Side-chain substitutions in a nanobody directed at a putative Se/S carrier protein

This site on a putative Se/S carrier protein-like domain-containing protein from Eubacteriales poses a problem of mixed chemistry. Aromatic and aliphatic groups lie among basic helix residues, acidic loop residues and exposed backbone, so a binder must cover nonpolar surface while finding partners for the polar groups it shields from water. All structures and binding effects described here were computed rather than measured.

Target sequence: MFLEQANKYIVLFFTHSGAVKYRRFLNKNNIDNEMMPVPRRLSSSCGVCISFCYDDISSIITTDIEKIFKELDDSKFEEIYTTN

Starting nanobody sequence: EVQLVESGGGVVQPGGSLRLSCAASGFTLDKGSMYWYRQAAGIERELIAAILLLGKIDYVDSVKGRFTISRDNSENTMYLQMNSLRAEDTGLYYCARSDIAAPIGTDIEDNIDSWGQGTLVTVSS

Computed backbone of the complex, before any changes:
Amino acid sequence: MFLEQANKYIVLFFTHSGAVKYRRFLNKNNIDNEMMPVPRRLSSSCGVCISFCYDDISSIITTDIEKIFKELDDSKFEEIYTTN
Amino acid sequence: EVQLVESGGGVVQPGGSLRLSCAASGFTLDKGSMYWYRQAAGIERELIAAILLLGKIDYVDSVKGRFTISRDNSENTMYLQMNSLRAEDTGLYYCARSDIAAPIGTDIEDNIDSWGQGTLVTVSS
Repeated sequence: MFLEQANKYIVLFFTHSGAVKYRRFLNKNNIDNEMMPVPRRLSSSCGVCISFCYDDISSIITTDIEKIFKELDDSKFEEIYTTN
Repeated sequence: EVQLVESGGGVVQPGGSLRLSCAASGFTLDKGSMYWYRQAAGIERELIAAILLLGKIDYVDSVKGRFTISRDNSENTMYLQMNSLRAEDTGLYYCARSDIAAPIGTDIEDNIDSWGQGTLVTVSS
């Protein structure tokens, strides 16, 4: 089976504790990720986000996620999910 | 407090059908990922069906085409329609909730935050 190259996502959270919970889930499932400060261009309810590569992000989301952006070339972002 | 109450279990002949219900209180169903597990005697609990946070539905291979998961948000109830039942489907059926969505095959059981008490399904000739 041939897998396509995964997309890179930036996930924003309502709370810091929500971000920590999501990171633990990703780590338990061996999904490489980086917790980092939210880029200045993006508005969020808390100051941290998680960046990682995945095929279908819609299958691994939580109620703590505020927004998800797909990272494009040259530090551009496309909003692909927002809660509500 | 989140509560999950299963109902609809019973005794049915092979090839028969049952519809299980999972009534939720303390949260609305579309605010979490919902799962059905089953457990046969002497065997570890098996995740068999999921309706994920965004409404995506997934099944374990052994029930695909026979079982249908659904939800009714106005009744705050999840269902499992079980058709073409087999002896190996006998077991205690649990509904479960998590605030994390993940596809079947992902290790999610440690992230289940609420379980029902179970409803018994017996498939017997």

Numbering is sequential along each chain and follows no antibody scheme. In the starting model, the binder's CDR2 lay against target D56, S58, S59, I61 to T63 and Y81. CDR3 formed backbone hydrogen bonds with target S59, I61 and T63 and extended over the helix bearing K21, F25, K28 and N29. Each trial modified the running best, initially this design, and mutations were carried forward only where stated.

In trial 1, the T106L/D110E variant outperformed the starting design in predicted binding, and both CDR3 mutations were kept. T106 had rested against target F25 and N29, whereas leucine contacted only N29. E110 preserved the salt bridge to target K28, perhaps reaching it more comfortably with its extra methylene. The contacts did not clearly explain the gain or assign it to either mutation.

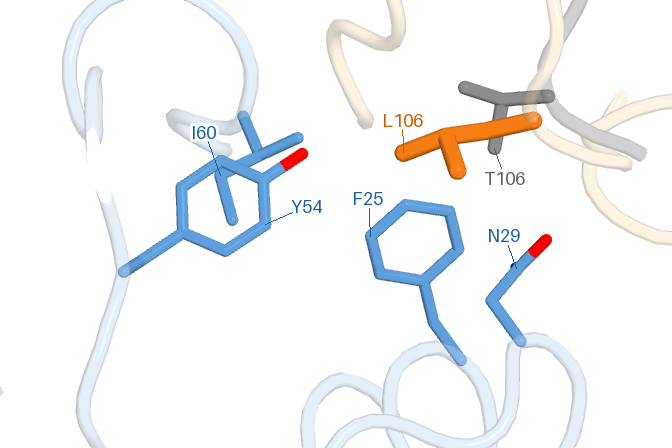
T106L beside target F25, N29, Y54 and I60, with the old side chain gray, the new one orange and target residues blue. Throughout, dashed lines are the polar contacts of just the one model drawn; a bond that most other predictions lack is treated as absent in the text.

Trial 2 concerned K31N/P103T, with which predicted binding worsened. Position 31 in CDR1 only grazed target T63 as either residue. In CDR3, threonine kept proline's contact with target S59 and added a backbone hydrogen bond to it, but binder L53 separated from target T62 and binder I100 from target K21. Proline restricts the backbone, and its removal may have unsettled packing farther away.

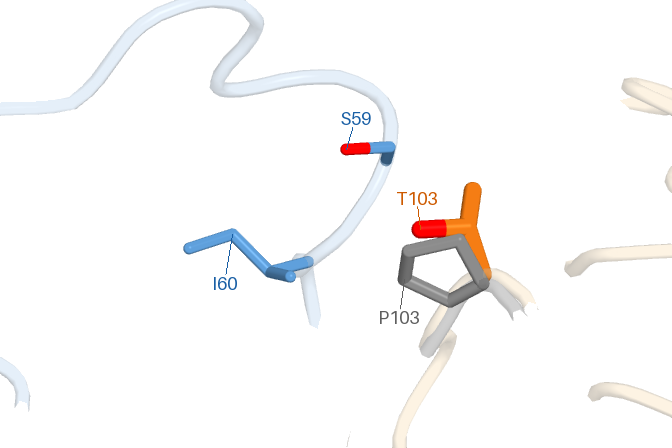
P103T with target S59 and I60.

In trial 3, K56H/L106Y was a predicted loss for binding. Histidine exchanged the CDR2 lysine's salt bridge to target D56 for packing and a hydrogen bond at target S58. Tyrosine retained leucine's contact with target N29, reached F25 and hydrogen bonded to Y54. These additions may not have repaid the lost charge pair, although the bulkier ring could have carried its own cost.

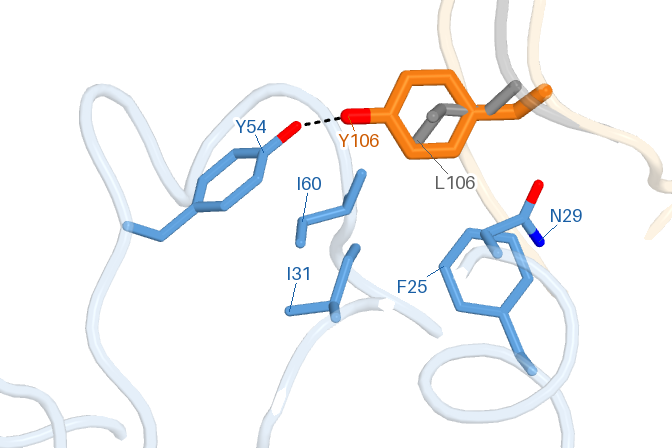
L106Y among target F25, N29, I31, Y54 and I60.

The I108L/E110W variant of trial 4 underperformed the running best in modelled binding. In CDR3, I108 had leaned on target F25, but its isomer leucine found no stable contact. Tryptophan spread across target R24, F25 and K28, while the salt bridges to K28 from both E110 and binder D107 disappeared, as did the contact of binder I100 with target K21. Aromatic coverage apparently could not offset these losses.

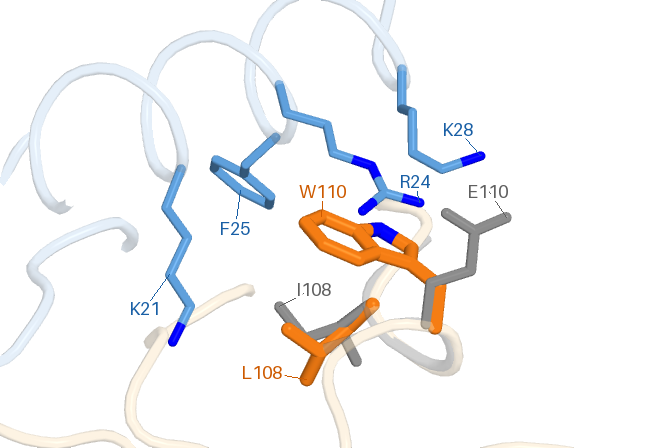
I108L and E110W near target K21, R24, F25 and K28.

Trial 5 examined K31R/P103V, and computed binding weakened. Arginine, like lysine, scarcely reached target T63. Valine stayed against target S59 and formed a backbone hydrogen bond there, yet CDR2 loosened: L52 left target S59, and L53 left target I61 and T62. The resemblance to trial 2 suggested that a β-branched residue could not reproduce the loop shape set by proline.

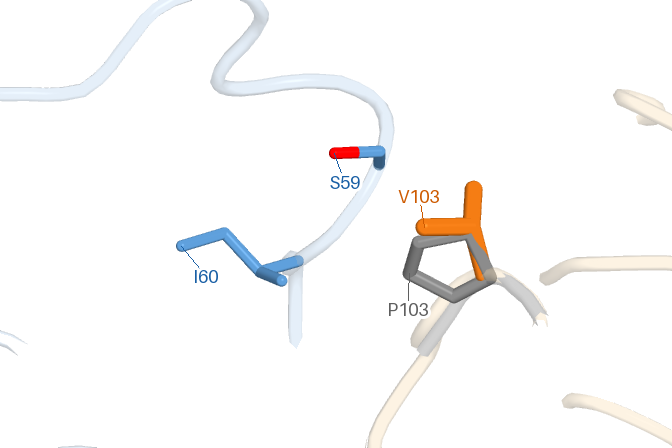
P103V with target S59 and I60.

In trial 6, D99N was a predicted gain for binding and was carried forward. The CDR3 aspartate had formed a salt bridge with target K21 but also sat near the negative charge of target D64. Asparagine hydrogen bonded to target K21, T63 and D64 while preserving the packing and backbone bond at T63. A neutral amide both donates and accepts hydrogen bonds, so it probably relieved the repulsion while satisfying neighbours of either charge.

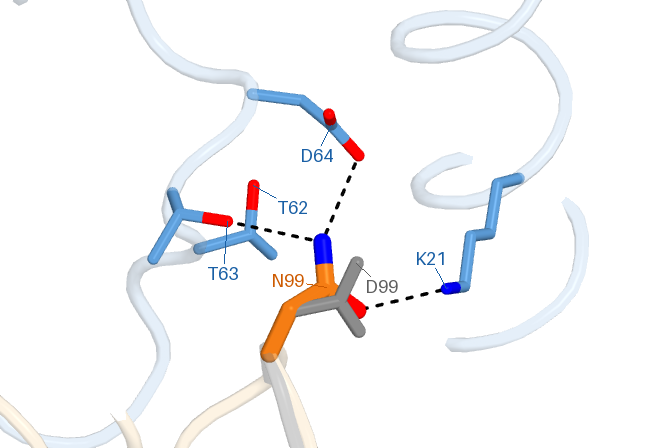
D99N beside target K21, T62, T63 and D64.

The L54F/I108F variant of trial 7 fell far below the running best in predicted binding. L54 had fitted against target S58, I61 and Y81, and I108 against target F25. With both replaced, the nanobody could not be placed reliably on the target. One or both rings may have been too large, but no dependable contacts were available to show this.

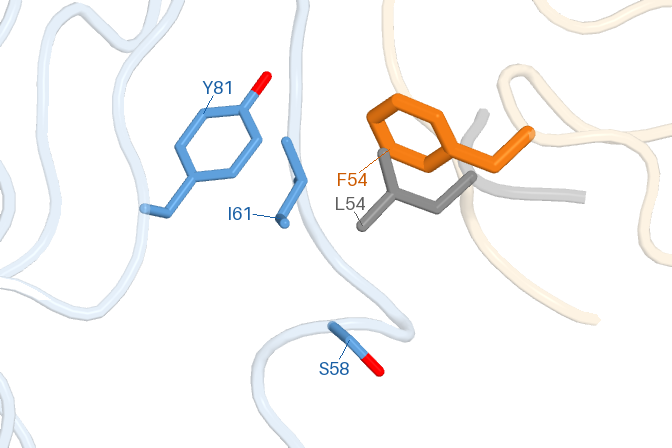
L54F with target S58, I61 and Y81.

Trial 8 introduced N99D/L106E, and predicted binding deteriorated sharply. Carboxylates replaced the amide that had bonded to target K21, T63 and D64 and the leucine that had covered target N29. No trustworthy binding arrangement emerged. Renewed repulsion from D64 would agree with trial 6, while the contribution of E106 remained unresolved.

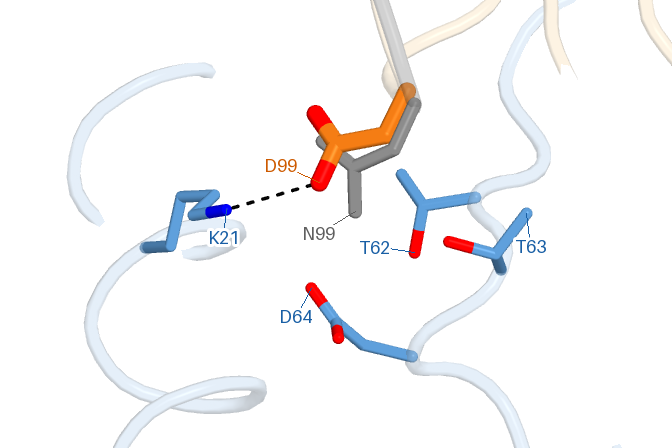
N99D near target K21, T62, T63 and D64.

In trial 9, L54I was a large loss for computed binding. Where leucine had engaged target S58, I61 and Y81, isoleucine merely brushed S58. Its CDR2 neighbours also withdrew, L52 from target S59 and L53 from target I61 and T62. Because the two residues are isomers, this single change pointed to shape: branching closer to the backbone probably prevented the loop from seating.

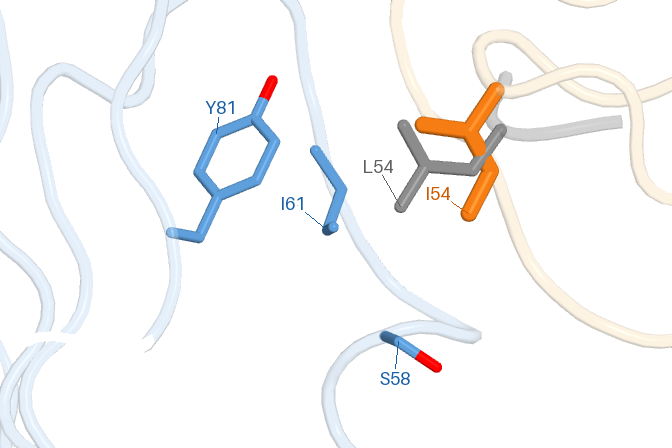
L54I with target S58, I61 and Y81.

The I100F/D107Y variant of trial 10 surpassed the running best in predicted binding and replaced it. Phenylalanine kept isoleucine's contacts with target K21, F25 and T62 and added Y22. Tyrosine gave up aspartate's salt bridge to target K28 and lay against that lysine instead, retaining the backbone hydrogen bond to target N29. Binder E110 also gained contact with target R24. Broader packing along the helix plausibly helped, though neither mutation was tested alone.

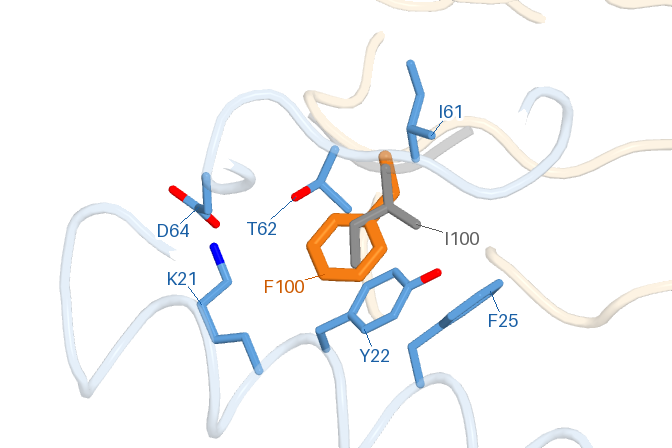
I100F among target K21, Y22, F25, I61, T62 and D64.

Trial 11 concerned G32Y, with which predicted binding held about level. Neither glycine nor tyrosine at this CDR1 position made lasting contact with the target, so the ring presumably had nothing to engage. The mutation was not retained.

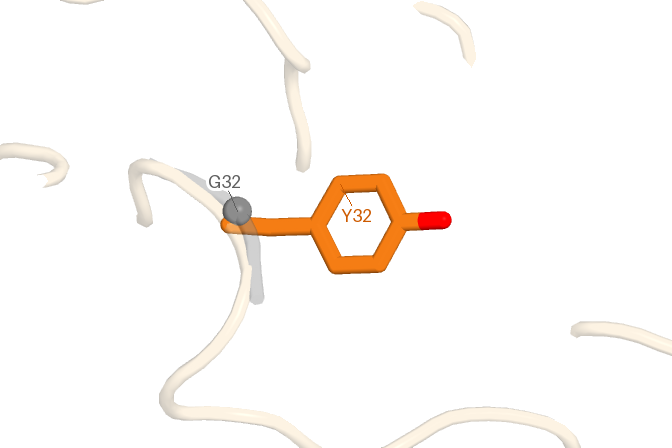
G32Y, with no target residue near enough to be drawn.

In trial 12, L54Y/N99Q was a large predicted loss for binding. Tyrosine kept leucine's contacts with target I61 and Y81 and hydrogen bonded to Y81, but lost S58. Glutamine maintained the bonds to target T63 and D64 and reached K21, but no longer packed against T63. Binder L52, A101 and E110 also lost packing with target S59, I61 and R24, respectively. The larger side chains seemed to gain hydrogen bonds at the expense of overall fit.

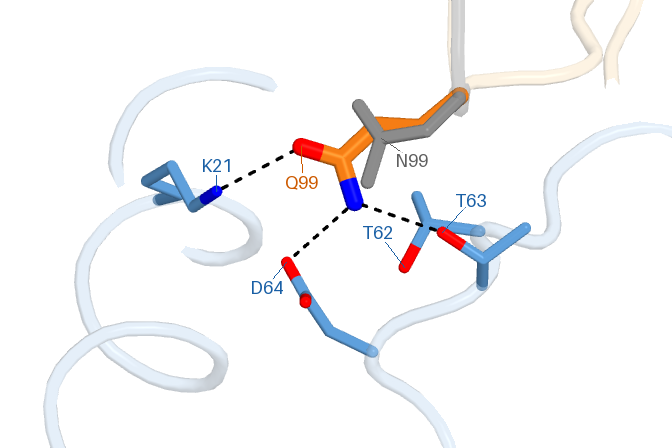
N99Q beside target K21, T62, T63 and D64.

The L53I/L54Y variant of trial 13 greatly underperformed the running best in modelled binding. L53 had spanned target I61, T62 and T63, whereas isoleucine only skimmed T63. Binder Y54 again traded contact with target S58 for a hydrogen bond to Y81. Binder L106 gained target F25 and I60, but the salt bridge from binder K56 to target D56 broke, and binder L52 and A101 lost their packing on target S59 and I61. CDR2 again appeared sensitive to side-chain shape.

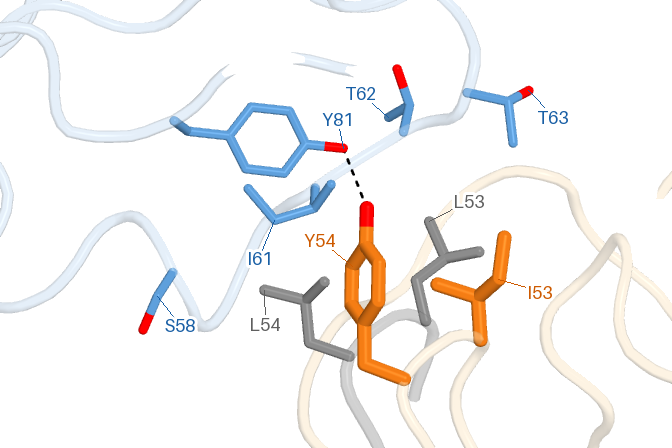
L53I and L54Y with target S58, I61, T62, T63 and Y81.

Trial 14 examined N99E/P103G, and predicted binding worsened greatly. Glutamate still touched target T63 but lost asparagine's hydrogen bonds, including the backbone one, and returned an acid to the vicinity of target D64. Glycine made a backbone bond to target S59 without proline's packing. Binder L54 also parted from target S58, and binder E110 lost packing on target R24. Charge repulsion and a more flexible CDR3 could both have contributed.

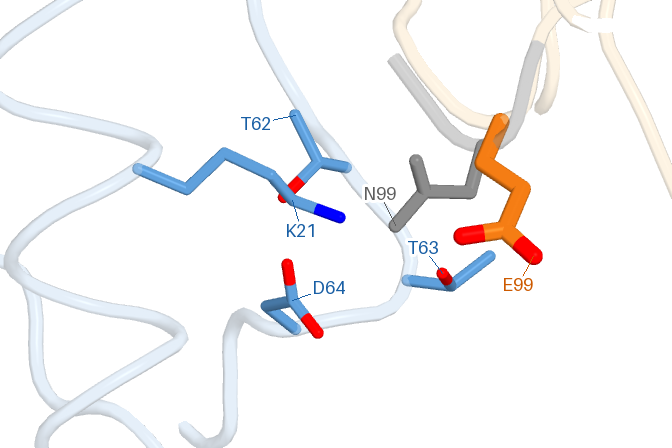
N99E near target K21, T62, T63 and D64.

In trial 15, L52N/P103A was a major loss for computed binding. Both original side chains had pressed against target S59, one from CDR2 and one from CDR3. Asparagine instead hydrogen bonded to the backbone of target S58, and alanine offered only a backbone bond to S59. Packing of binder L53 on target T63 and binder E110 on target R24 also lapsed. Polar contacts appeared to be poor substitutes for nonpolar cover around S59.

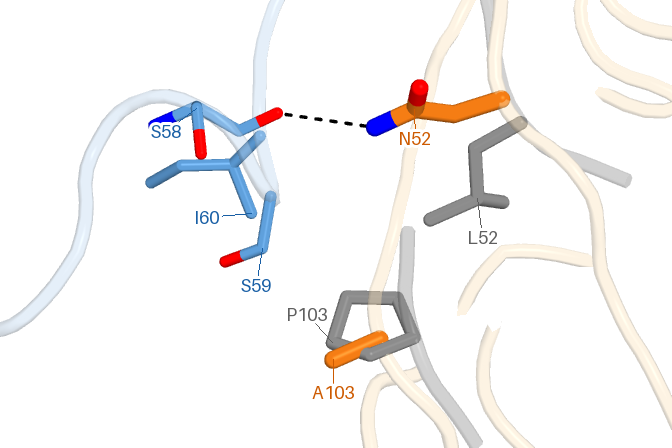
L52N and P103A with target S58, S59 and I60.

The N99H/I108A variant of trial 16 was predicted to bind far less well than the running best. Histidine kept the backbone bond to target T63 but lost the amide's bonds to T63 and D64, and alanine hardly reached target F25, which isoleucine had covered. Binder E110 lost its packing and salt bridge with target R24, although binder A101 gained target I60. Either mutation could have accounted for the decline.

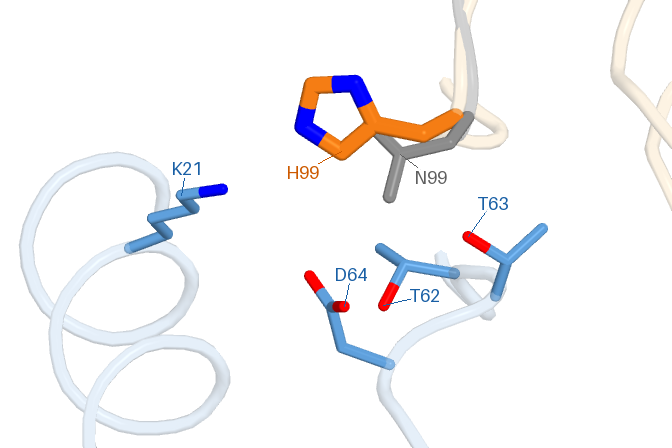
N99H beside target K21, T62, T63 and D64.

Trial 17 introduced F100L/A102Y, and predicted binding dropped steeply. F100 had contacted target K21, Y22, F25 and T62, and A102 had set its methyl group against F25. The variant yielded no reliable model of the complex, leaving its contacts unknown. Crowding by tyrosine in a space suited to alanine was one possible cause.

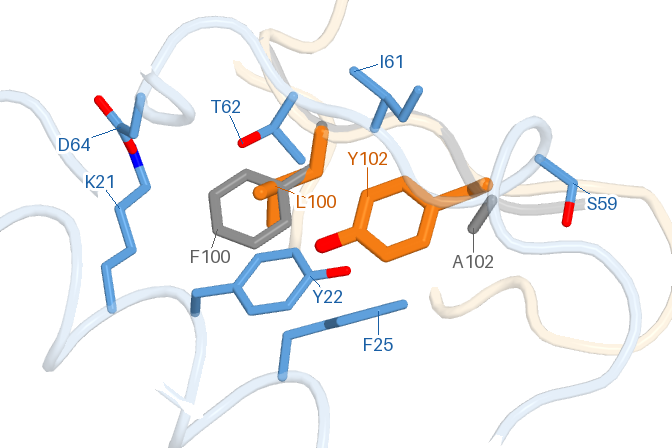
F100L and A102Y among target K21, Y22, F25, S59, I61 and T62.

In trial 18, L106A was a predicted loss for binding. Alanine made only marginal contact with target N29, against which leucine had packed, and a new contact between binder P103 and target I60 did not compensate. This isolated change suggested that position 106 needed enough reach to cover N29, a polar residue that can still serve as a packing surface.

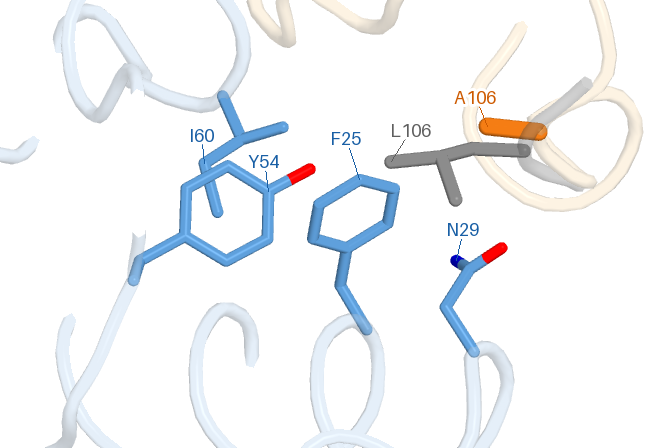
L106A with target F25, N29, Y54 and I60.

The F100I/N111F variant of trial 19 outperformed the running best in predicted binding, and both mutations were kept. Restoring isoleucine at 100 gave up target Y22 but preserved K21, F25 and T62. In CDR3, N111 had only grazed target F25, whereas phenylalanine lay across R24, F25 and K28. Binder A101 gained target I60, and binder E110 lost packing on target R24 while remaining salt bridged to it. The new ring probably suited the patch formed by F25 and the hydrocarbon stems of the basic residues, although its effect was not isolated.

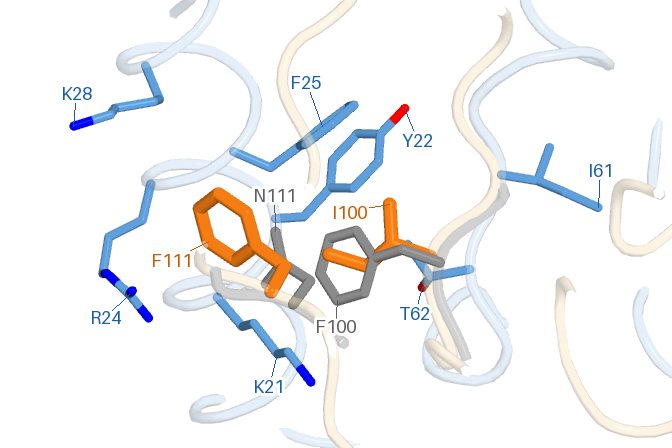
F100I and N111F near target K21, Y22, R24, F25, K28 and T62.

This variant was the best of the series, with predicted binding far better than at the start and a confidently modelled interface. It differed from the starting design by D99N/T106L/D107Y/D110E/N111F.

Final nanobody sequence: EVQLVESGGGVVQPGGSLRLSCAASGFTLDKGSMYWYRQAAGIERELIAAILLLGKIDYVDSVKGRFTISRDNSENTMYLQMNSLRAEDTGLYYCARSNIAAPIGLYIEEFIDSWGQGTLVTVSS

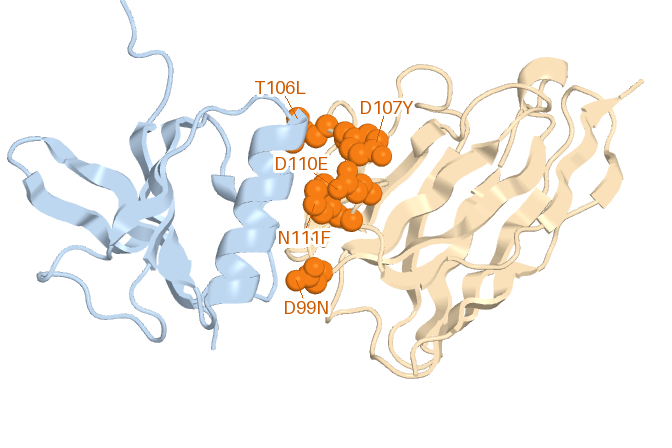
The final complex, with the target pale blue, the binder pale orange and side chains that differ from the start shown as orange spheres.

Overall, the predictions favored a closely fitted aliphatic surface against target S58 to T63 and Y81. The binder supplied it through leucines at 52, 53 and 54 and proline at 103, with K56 pairing with target D56 alongside. Binder positions 99 and 101 bonded to the target backbone, and asparagine suited 99, between the opposite charges of target K21 and D64. Against the helix around target F25, the favored binder combined isoleucines at 100 and 108, alanine at 102, leucine at 106 and aromatic rings at 107 and 111, with glutamate at 110 bridging target R24 and K28.

Single mutations gave the clearest predictions of what to avoid: isoleucine at binder position 54, aspartate at 99 and truncation to alanine at 106. Paired mutations argued, less specifically, against rings at 54 or 102, larger residues at 99, replacement of L52, L53, P103 or I108, and removal of the charges at 56 and 110. Variants that gained hydrogen bonds while losing surrounding packing were repeatedly predicted to bind less well.